Scientist: A methionine sits in a target loop, between a glycine and a lysine, with an antibody Fv placed against it and the neighbouring strands. The target is a carboxypeptidase regulatory-like domain-containing protein from Armatimonadota.

Its sequence is: MKYVTVRVIDSNGRPQSDVRVSLLVYQTLASGMKTPQYTSSNGEANFDLDIDQFAEISVYVKGEERISRGSVKAEYRIIV

The starting Fv, numbered sequentially along each chain, is: VH: QVQLLESGAELARPGASVKLSCKASGYTFTKSFMQWVRQRPGQGLEWIGAIDPKNGNTRYSQKFKGKATLTADTSSSTASMQLSSLASEDSAVYYCAREVDGNFYWGQGTSVTVSS VL: DIQMTQSPSSLSASLGGKVTITCKANQDIHKVVAWYQHKPGKGPRLLIYYASSLQSGISSRFSGSGSGRDYSFSISNLEPEDAATYYCLQNFSEPVTFGGGTKLEIK

Co-folded model of the target and the binder:
């Protein structure tokens, strides 16, 4: 189990609420999208990932790729 | 065993409102969005909207804003959709669907017939 | 909004044969497409998700492929119970949208 937080802020550091965030997960046998989450009032979207140690993800905010496929990190900061 | 049990068929007059229910069992109700979709006779599928039972937040298709109202009751694990100002074009089968990782797992559907 | 153009709208095929159904999106949906079987009186049933992944409990006679905007779904070794309407669904971007459906008849 791996926990991932995506924080969405504007260029002034203000959290952005109600923003759709999607993770695409890349694994040998179980690639796919995790259920999209919408950011809370503090600009956070949280994901519980049941993934192996070699899994990679990409992060989409408002349908646009913001983090290209790579190793899974606990936290991402996305400026919109 | 995961089940979505939708309420029974509805017959309504134009201008009335109906409330459809979808009782979930076999999973943690608050961990999945509940989706709503309709199919008019002889037509394809149309997305109506979704509710996050954890916090009550809703998303609606533009076509259904003002027509559909989605709610969820966590104490009974029941999602509901109210359809207002019914017209003949609202006659359809209405589905609830549990969403897991972007994929839909559907109930059996509820028929709504609007006739004068 | 993402439009899903599904073809053909209907087709007939013989037992033991193979059919292929396509969906084309008007923009990249990054394989976030699923294929559902719908029979009258029942809710749709998930067959294929993420373009090519077979849902648990579904026969390997069903398959899917594609990337970008172009996706295909196939049924091999057709059986009588395959008569149904098939839909693609994209959930990459809101609103959720469906292909127009393909009615498959087995002759």
């Amino acid at each position: 189990m791996k926990y991932v937080t995506v924080r969405v802020i504007d260029s002034n550091g203000r959290p952005q609420s109600d923003v759709r965030v999607s993770l695409l997960v890349y694994q040998t046998l179980a690639s796919g999208m995790k259920t999209p989450q919408y950011t809370s009032s503090n600009g956070e979207a949280n994901f519980d990932l049941d993934i192996d140690q070699f899994a990679e993800i990409s992060v989409y905010v408002k349908g646009e790729e913001r983090i290209s496929r790579g190793s899974v990190k606990a936290e991402y900061r996305i400026i919109v | 065993q995961v089940q979505l049990l939708e309420s029974g068929a509805e017959l309504a007059r134009p201008g009335a409102s109906v409330k459809l229910s979808c009782k979930a069992s076999g999973y943690t109700f608050t961990k999945s969005f509940m989706q709503w979709v309709r199919q008019r006779p002889g037509q394809g599928l149309e997305w109506i909207g979704a509710i996050d039972p954890k916090n009550g937040n809703t998303r609606y298709s533009q076509k259904f804003k003002g027509k559909a109202t989605l709610t969820a009751d966590t104490s009974s694990s029941t999602a509901s959709m109210q359809l207002s100002s019914l017209a003949s074009e609202d006659s359809a089968v209405y589905y609830c669907a549990r969403e897991v990782d972007g994929n839909f797992y559907w109930g059996q559907g509820t028929s709504v017939t609007v006739s004068s | 909004d993402i439009q899903m153009t599904q073809s053909p709208s209907s087709l007939s095929a013989s037992l033991g044969g193979k059919v292929t159904i396509t969906c084309k999106a008007n923009q990249d949906i990054h394989k976030v497409v699923a294929w559902y079987q719908h029979k009258p009186g029942k809710g749709p049933r998930l067959l294929i998700y993420y373009a090519s992944s077979l849902q648990s409990g579904i026969s390997s006679r069903f398959s899917g492929s594609g990337s970008g905007r172009d996706y295909s779904f196939s049924i091999s070794n057709l059986e009588p119970e395959d008569a149904a309407t098939y839909y693609c669904l994209q959930n990459f971007s809101e609103p959720v949208t469906f292909g127009g459906g393909t009615k498959l008849e087995i002759k």

Colleague: That methionine is target M33. The structures and binding outcomes here are all computed, with no affinity measurements behind them.

Scientist: Does light-chain E94W outperform the starting design?

Colleague: No, it is predicted to underperform badly. The glutamate hydrogen-bonds to target Y38, while the tryptophan variant has no reliable pose. A bulky ring probably suits this polar contact poorly.

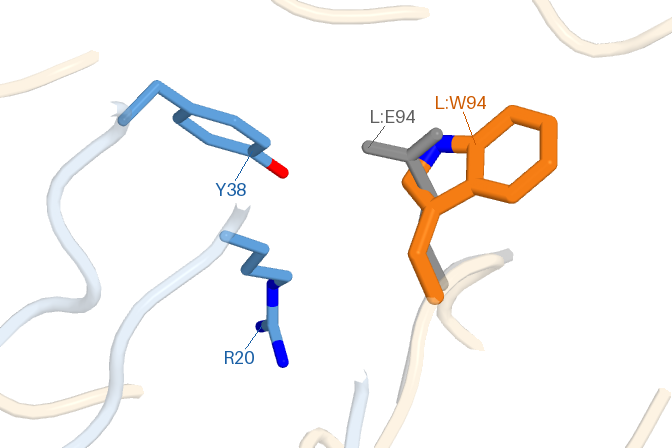
Light-chain E94W, overlaid on the earlier pose near target R20 and Y38, with the old side chain gray, the new orange and target residues blue. Only one of the repeated predictions is pictured each time, with dashes for its possible hydrogen bonds; the text goes by what most predictions agree on, which may be fewer bonds.

Scientist: Could light-chain F92Y weaken the interaction?

Colleague: Yes, the prediction is much weaker. The phenylalanine rests against target Y60 and G63, and its backbone hydrogen-bonds to target R20. The variant cannot be placed confidently, perhaps because the added hydroxyl lacks room.

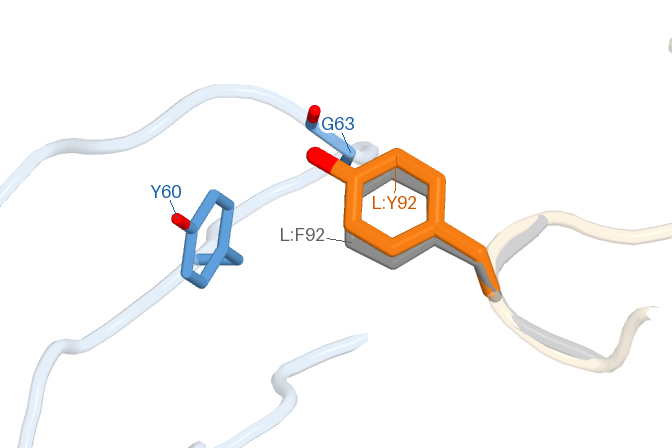
Light-chain F92Y, overlaid on the earlier pose near target Y60 and G63.

Scientist: Does heavy-chain R59N raise, lower or preserve binding?

Colleague: It lowers predicted binding sharply. The arginine forms a salt bridge with target D18 and lies against target Y38. Asparagine is shorter and neutral, which may be why no dependable pose emerges.

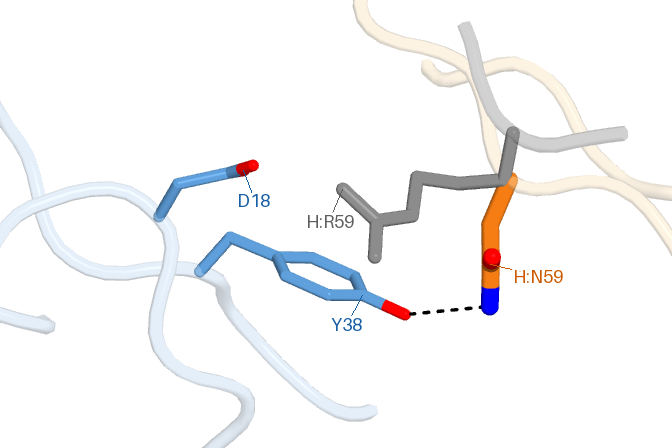
Heavy-chain R59N with target D18 and Y38.

Scientist: Suppose I say heavy-chain M34I with light-chain F92L would impair recognition. True?

Colleague: Not true; predicted recognition improves, and both substitutions are carried forward. Heavy-chain position 34 has no lasting target contact before or after. Light-chain L92 still touches target Y60 but loses the contacts with R20 and G63. A smaller hydrophobic residue may fit better, but the contacts don't explain the gain, and neither substitution can be credited alone.

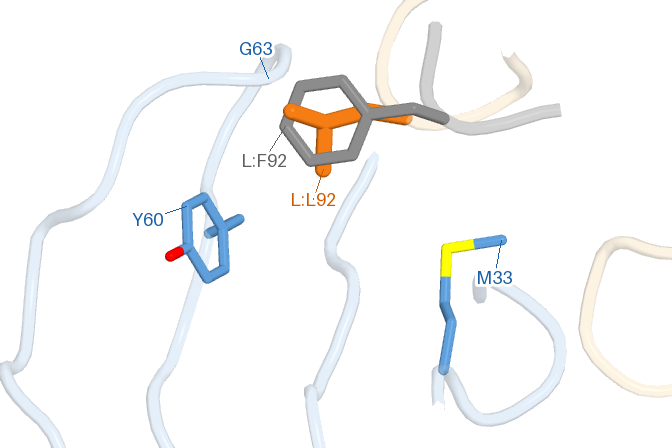
Light-chain F92L with target M33, Y60 and G63.

Scientist: How does light-chain S93M bind compared with the best design so far?

Colleague: More tightly, by prediction, so it stays. Serine only grazes target R20, K62 and G63, whereas methionine packs against G63. Glycine leaves its backbone exposed, and a long, flexible side chain can plausibly settle over it.

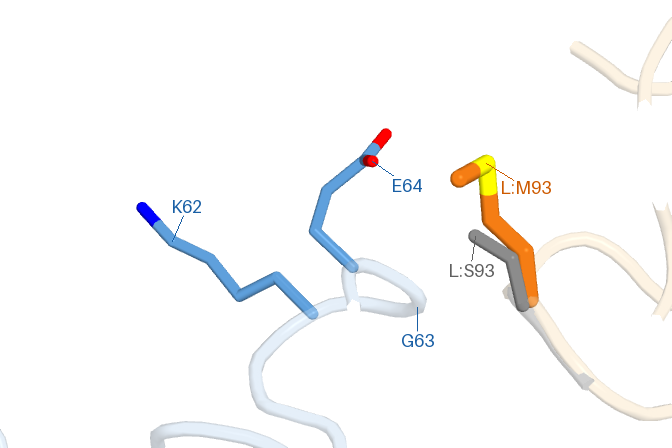
Light-chain S93M with target K62, G63 and E64.

Scientist: Is heavy-chain R59E with light-chain Y50H a poorer binder?

Colleague: Yes, far poorer as modelled, with no trustworthy pose. Glutamate puts a negative charge where arginine pairs with target D18, and histidine shrinks the ring lying on target S31 and G32. Charge repulsion would fit the earlier loss with asparagine, but this step cannot separate the substitutions.

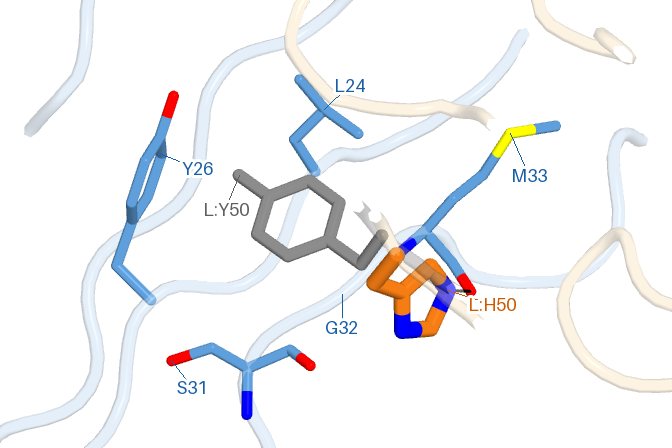
Light-chain Y50H with target L24, Y26, S31, G32 and M33.

Scientist: Does light-chain V32S/N91Y outperform the best design so far?

Colleague: No, it is expected to fall far short. The valine now touches target L24 and M33, and the asparagine hydrogen-bonds to target R20 through both side chain and backbone. The variant's placement is uncertain. Lost hydrophobic contact, crowding by tyrosine, or both could be responsible.

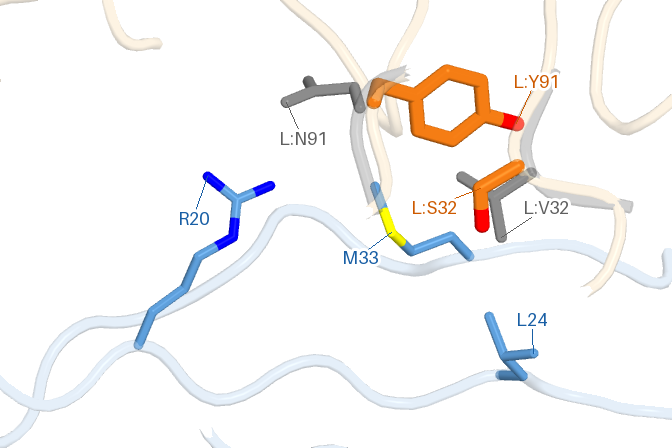
Light-chain V32S/N91Y, overlaid on the earlier pose near target R20, L24 and M33.

Scientist: Could light-chain H30I/Y50N weaken the interaction?

Colleague: Yes, it likely weakens it greatly, and no convincing complex is predicted. The histidine both packs and hydrogen-bonds with target Y60, and isoleucine's side chain cannot supply that bond. Asparagine removes the broad ring covering target S31 and G32. Either loss might dominate.

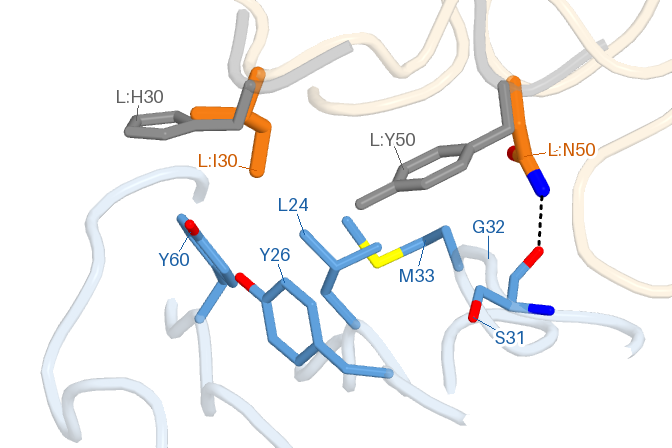
Light-chain H30I/Y50N with target L24, Y26, S31, G32, M33 and Y60.

Scientist: Does light-chain Q27E/E94I raise, lower or preserve binding?

Colleague: It lowers computed binding greatly, leaving the pose unresolved. The glutamine has no steady target contact, while isoleucine gives up the glutamate's hydrogen bond to target Y38. Together with the tryptophan result, that suggests light-chain position 94 needs a polar group, though the added charge at 27 could contribute.

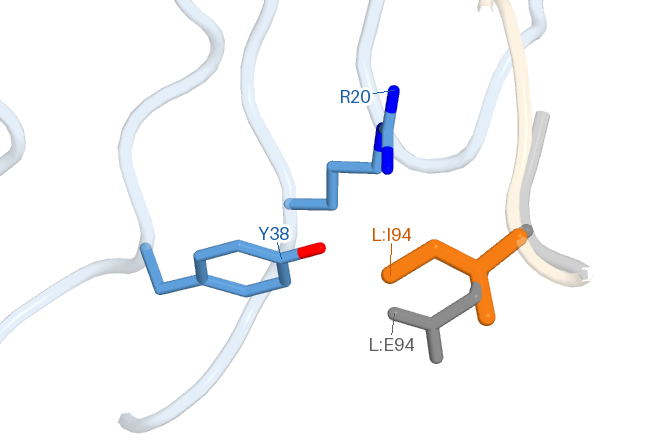
Light-chain E94I, overlaid on the earlier pose near target R20 and Y38.

Scientist: Light-chain V32I would impair recognition. True?

Colleague: True, predicted recognition is impaired. Isoleucine touches target L24 and M33 just as valine does. New packing even appears nearby: light-chain Y50 on target L24, light-chain L92 on target G63, and light-chain E94 on target R20. The contacts don't account for the loss, and more of them need not mean a better design.

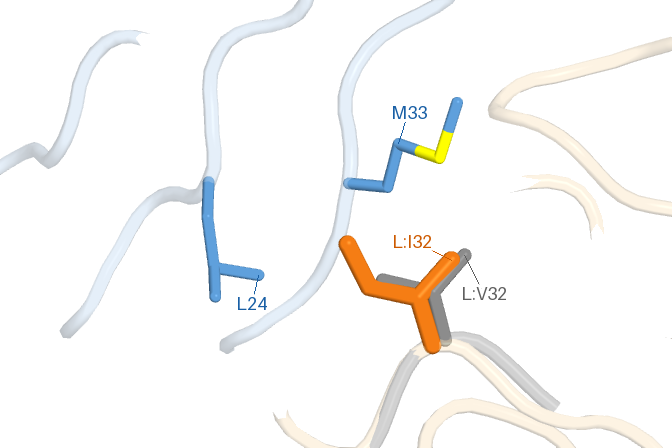
Light-chain V32I with target L24 and M33.

Scientist: How does light-chain V32D compare with the best design so far?

Colleague: It is predicted to bind far more weakly, without a reliable pose. Aspartate brings a charge to the hydrophobic side chains of target L24 and M33, where shedding water is probably costly. Since isoleucine also loses, both size and polarity seem to matter.

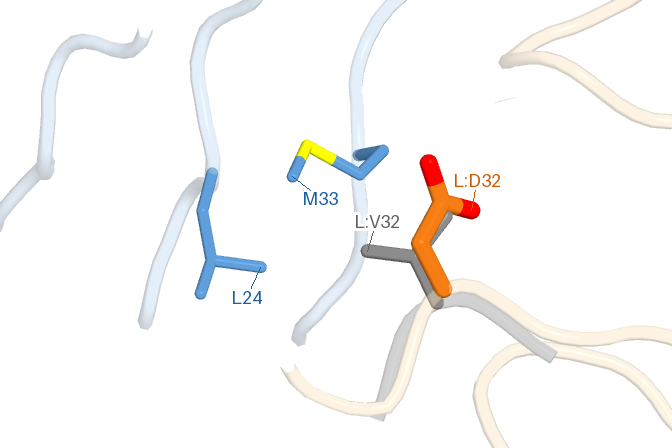
Light-chain V32D with target L24 and M33.

Scientist: Is heavy-chain D101S a poorer binder?

Colleague: Yes, much poorer in the prediction. Aspartate packs against target K34, forms a salt bridge with it, and hydrogen-bonds to the side chain and backbone of target T35. Serine retains only the bond from its own backbone to T35. The carboxylate appears to anchor this loop.

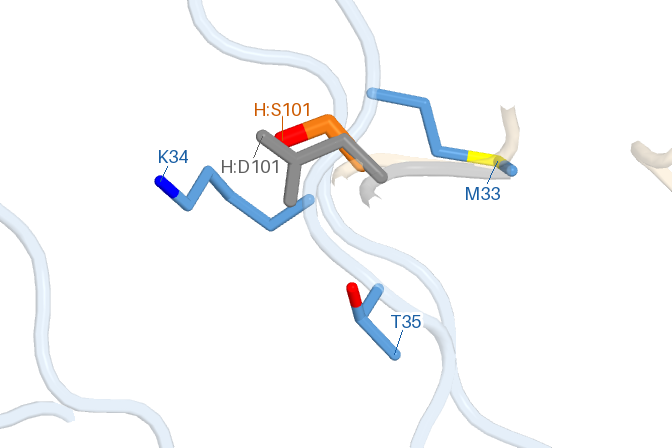
Heavy-chain D101S with target M33, K34 and T35.

Scientist: Does heavy-chain F33Y outperform the best design so far?

Colleague: Yes, by a large predicted margin, and it is kept. At this stage phenylalanine packs only against target Y38. Tyrosine spans target T35, P36 and Y38 and hydrogen-bonds to the P36 backbone, presumably through its hydroxyl. Light-chain E94 also gains a salt bridge with target R20 and packing against R20 and Y38, so the benefit may extend across both chains.

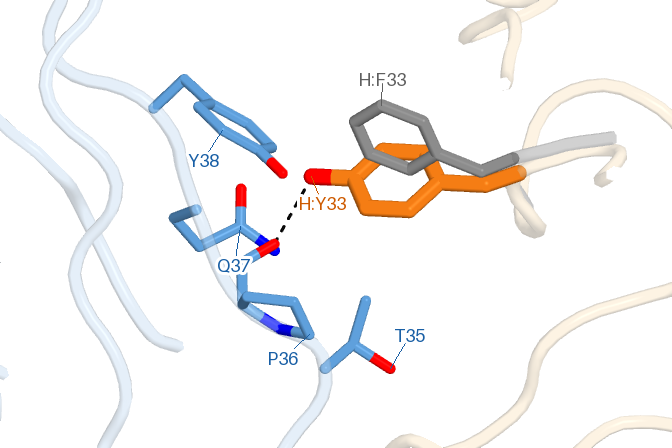
Heavy-chain F33Y with target T35, P36, Q37 and Y38.

Scientist: Could light-chain M93L weaken the interaction?

Colleague: Yes, it is expected to weaken it. Leucine contacts target K62 instead of G63, and light-chain E94 loses its packing against target R20 and Y38. The branched side chain may be unable to lie where methionine does, unsettling its neighbour.

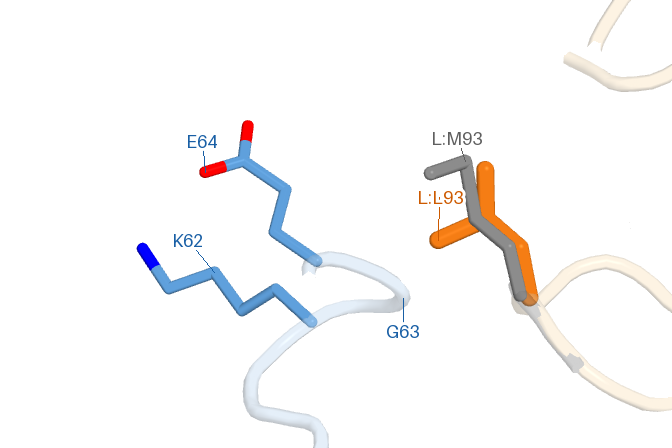
Light-chain M93L with target K62, G63 and E64.

Scientist: Does heavy-chain V100H raise, lower or preserve binding?

Colleague: It roughly preserves predicted binding, and valine stays. Either residue only brushes target T35, which may explain the tolerance. Heavy-chain D101 loses a hydrogen bond to T35 at no evident net cost.

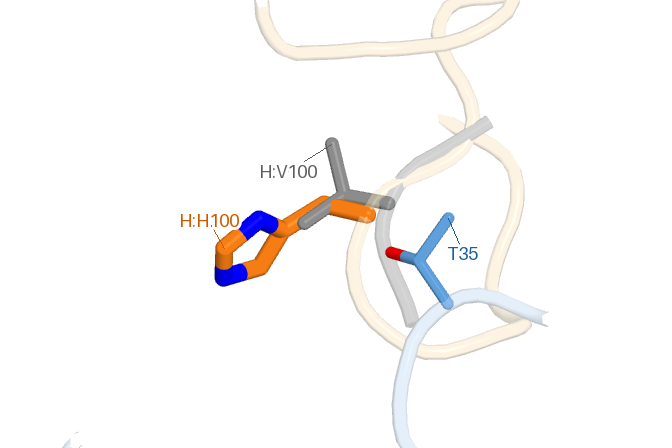
Heavy-chain V100H with target T35.

Scientist: Heavy-chain Y33D would impair recognition. True?

Colleague: True, and severely so in the model. Aspartate scarcely reaches target Y38, giving up the ring's packing and the bond to the P36 backbone. Heavy-chain R59 gains a hydrogen bond to target Y38 but loses its salt bridge with D18, and light-chain M93 leaves target G63. The ring seems to help hold the wider interface in position.

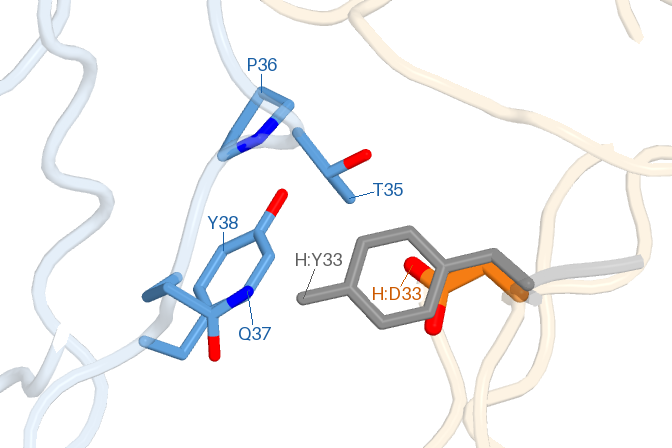
Heavy-chain Y33D with target T35, P36, Q37 and Y38.

Scientist: Which design comes out best overall?

Colleague: The one with heavy-chain F33Y/M34I and light-chain F92L/S93M. It is predicted to bind far better than the start, with a confidently modelled interface.

Its sequence is: VH: QVQLLESGAELARPGASVKLSCKASGYTFTKSYIQWVRQRPGQGLEWIGAIDPKNGNTRYSQKFKGKATLTADTSSSTASMQLSSLASEDSAVYYCAREVDGNFYWGQGTSVTVSS VL: DIQMTQSPSSLSASLGGKVTITCKANQDIHKVVAWYQHKPGKGPRLLIYYASSLQSGISSRFSGSGSGRDYSFSISNLEPEDAATYYCLQNLMEPVTFGGGTKLEIK

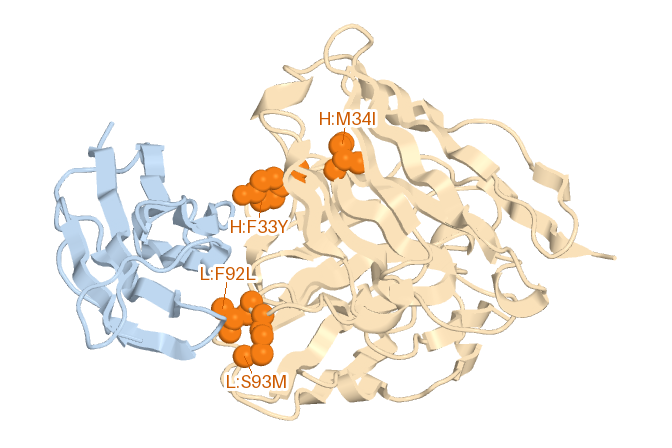
The whole final complex, with the target pale blue, the binder pale orange and side chains that differ from the start as orange spheres.

Scientist: What does this target want from a binder?

Colleague: The predictions favor complementary charges: heavy-chain R59 against target D18, heavy-chain D101 against target K34 and T35, and light-chain E94 against target R20 and Y38. They also favor tyrosine at heavy-chain 33, where a ring can cover target T35, P36 and Y38 while bonding to the backbone.

The light chain's hydrophobic contacts appear sensitive to shape. Valine is preferred at 32, against target L24 and M33, and methionine at 93, over target G63. Leucine at 92 suits target Y60, though it arrives only alongside another substitution. Light-chain H30, Y50 and N91 look worth keeping for their contacts with target Y60, the S31–G32 stretch and R20 respectively, but they are changed only in paired steps.

The predictions argue against removing those charges, putting aspartate at heavy-chain 33 or light-chain 32, and assuming that a small addition is harmless. The same hydroxyl that helps at heavy-chain 33, where it finds a backbone partner, is strongly disfavored at light-chain 92.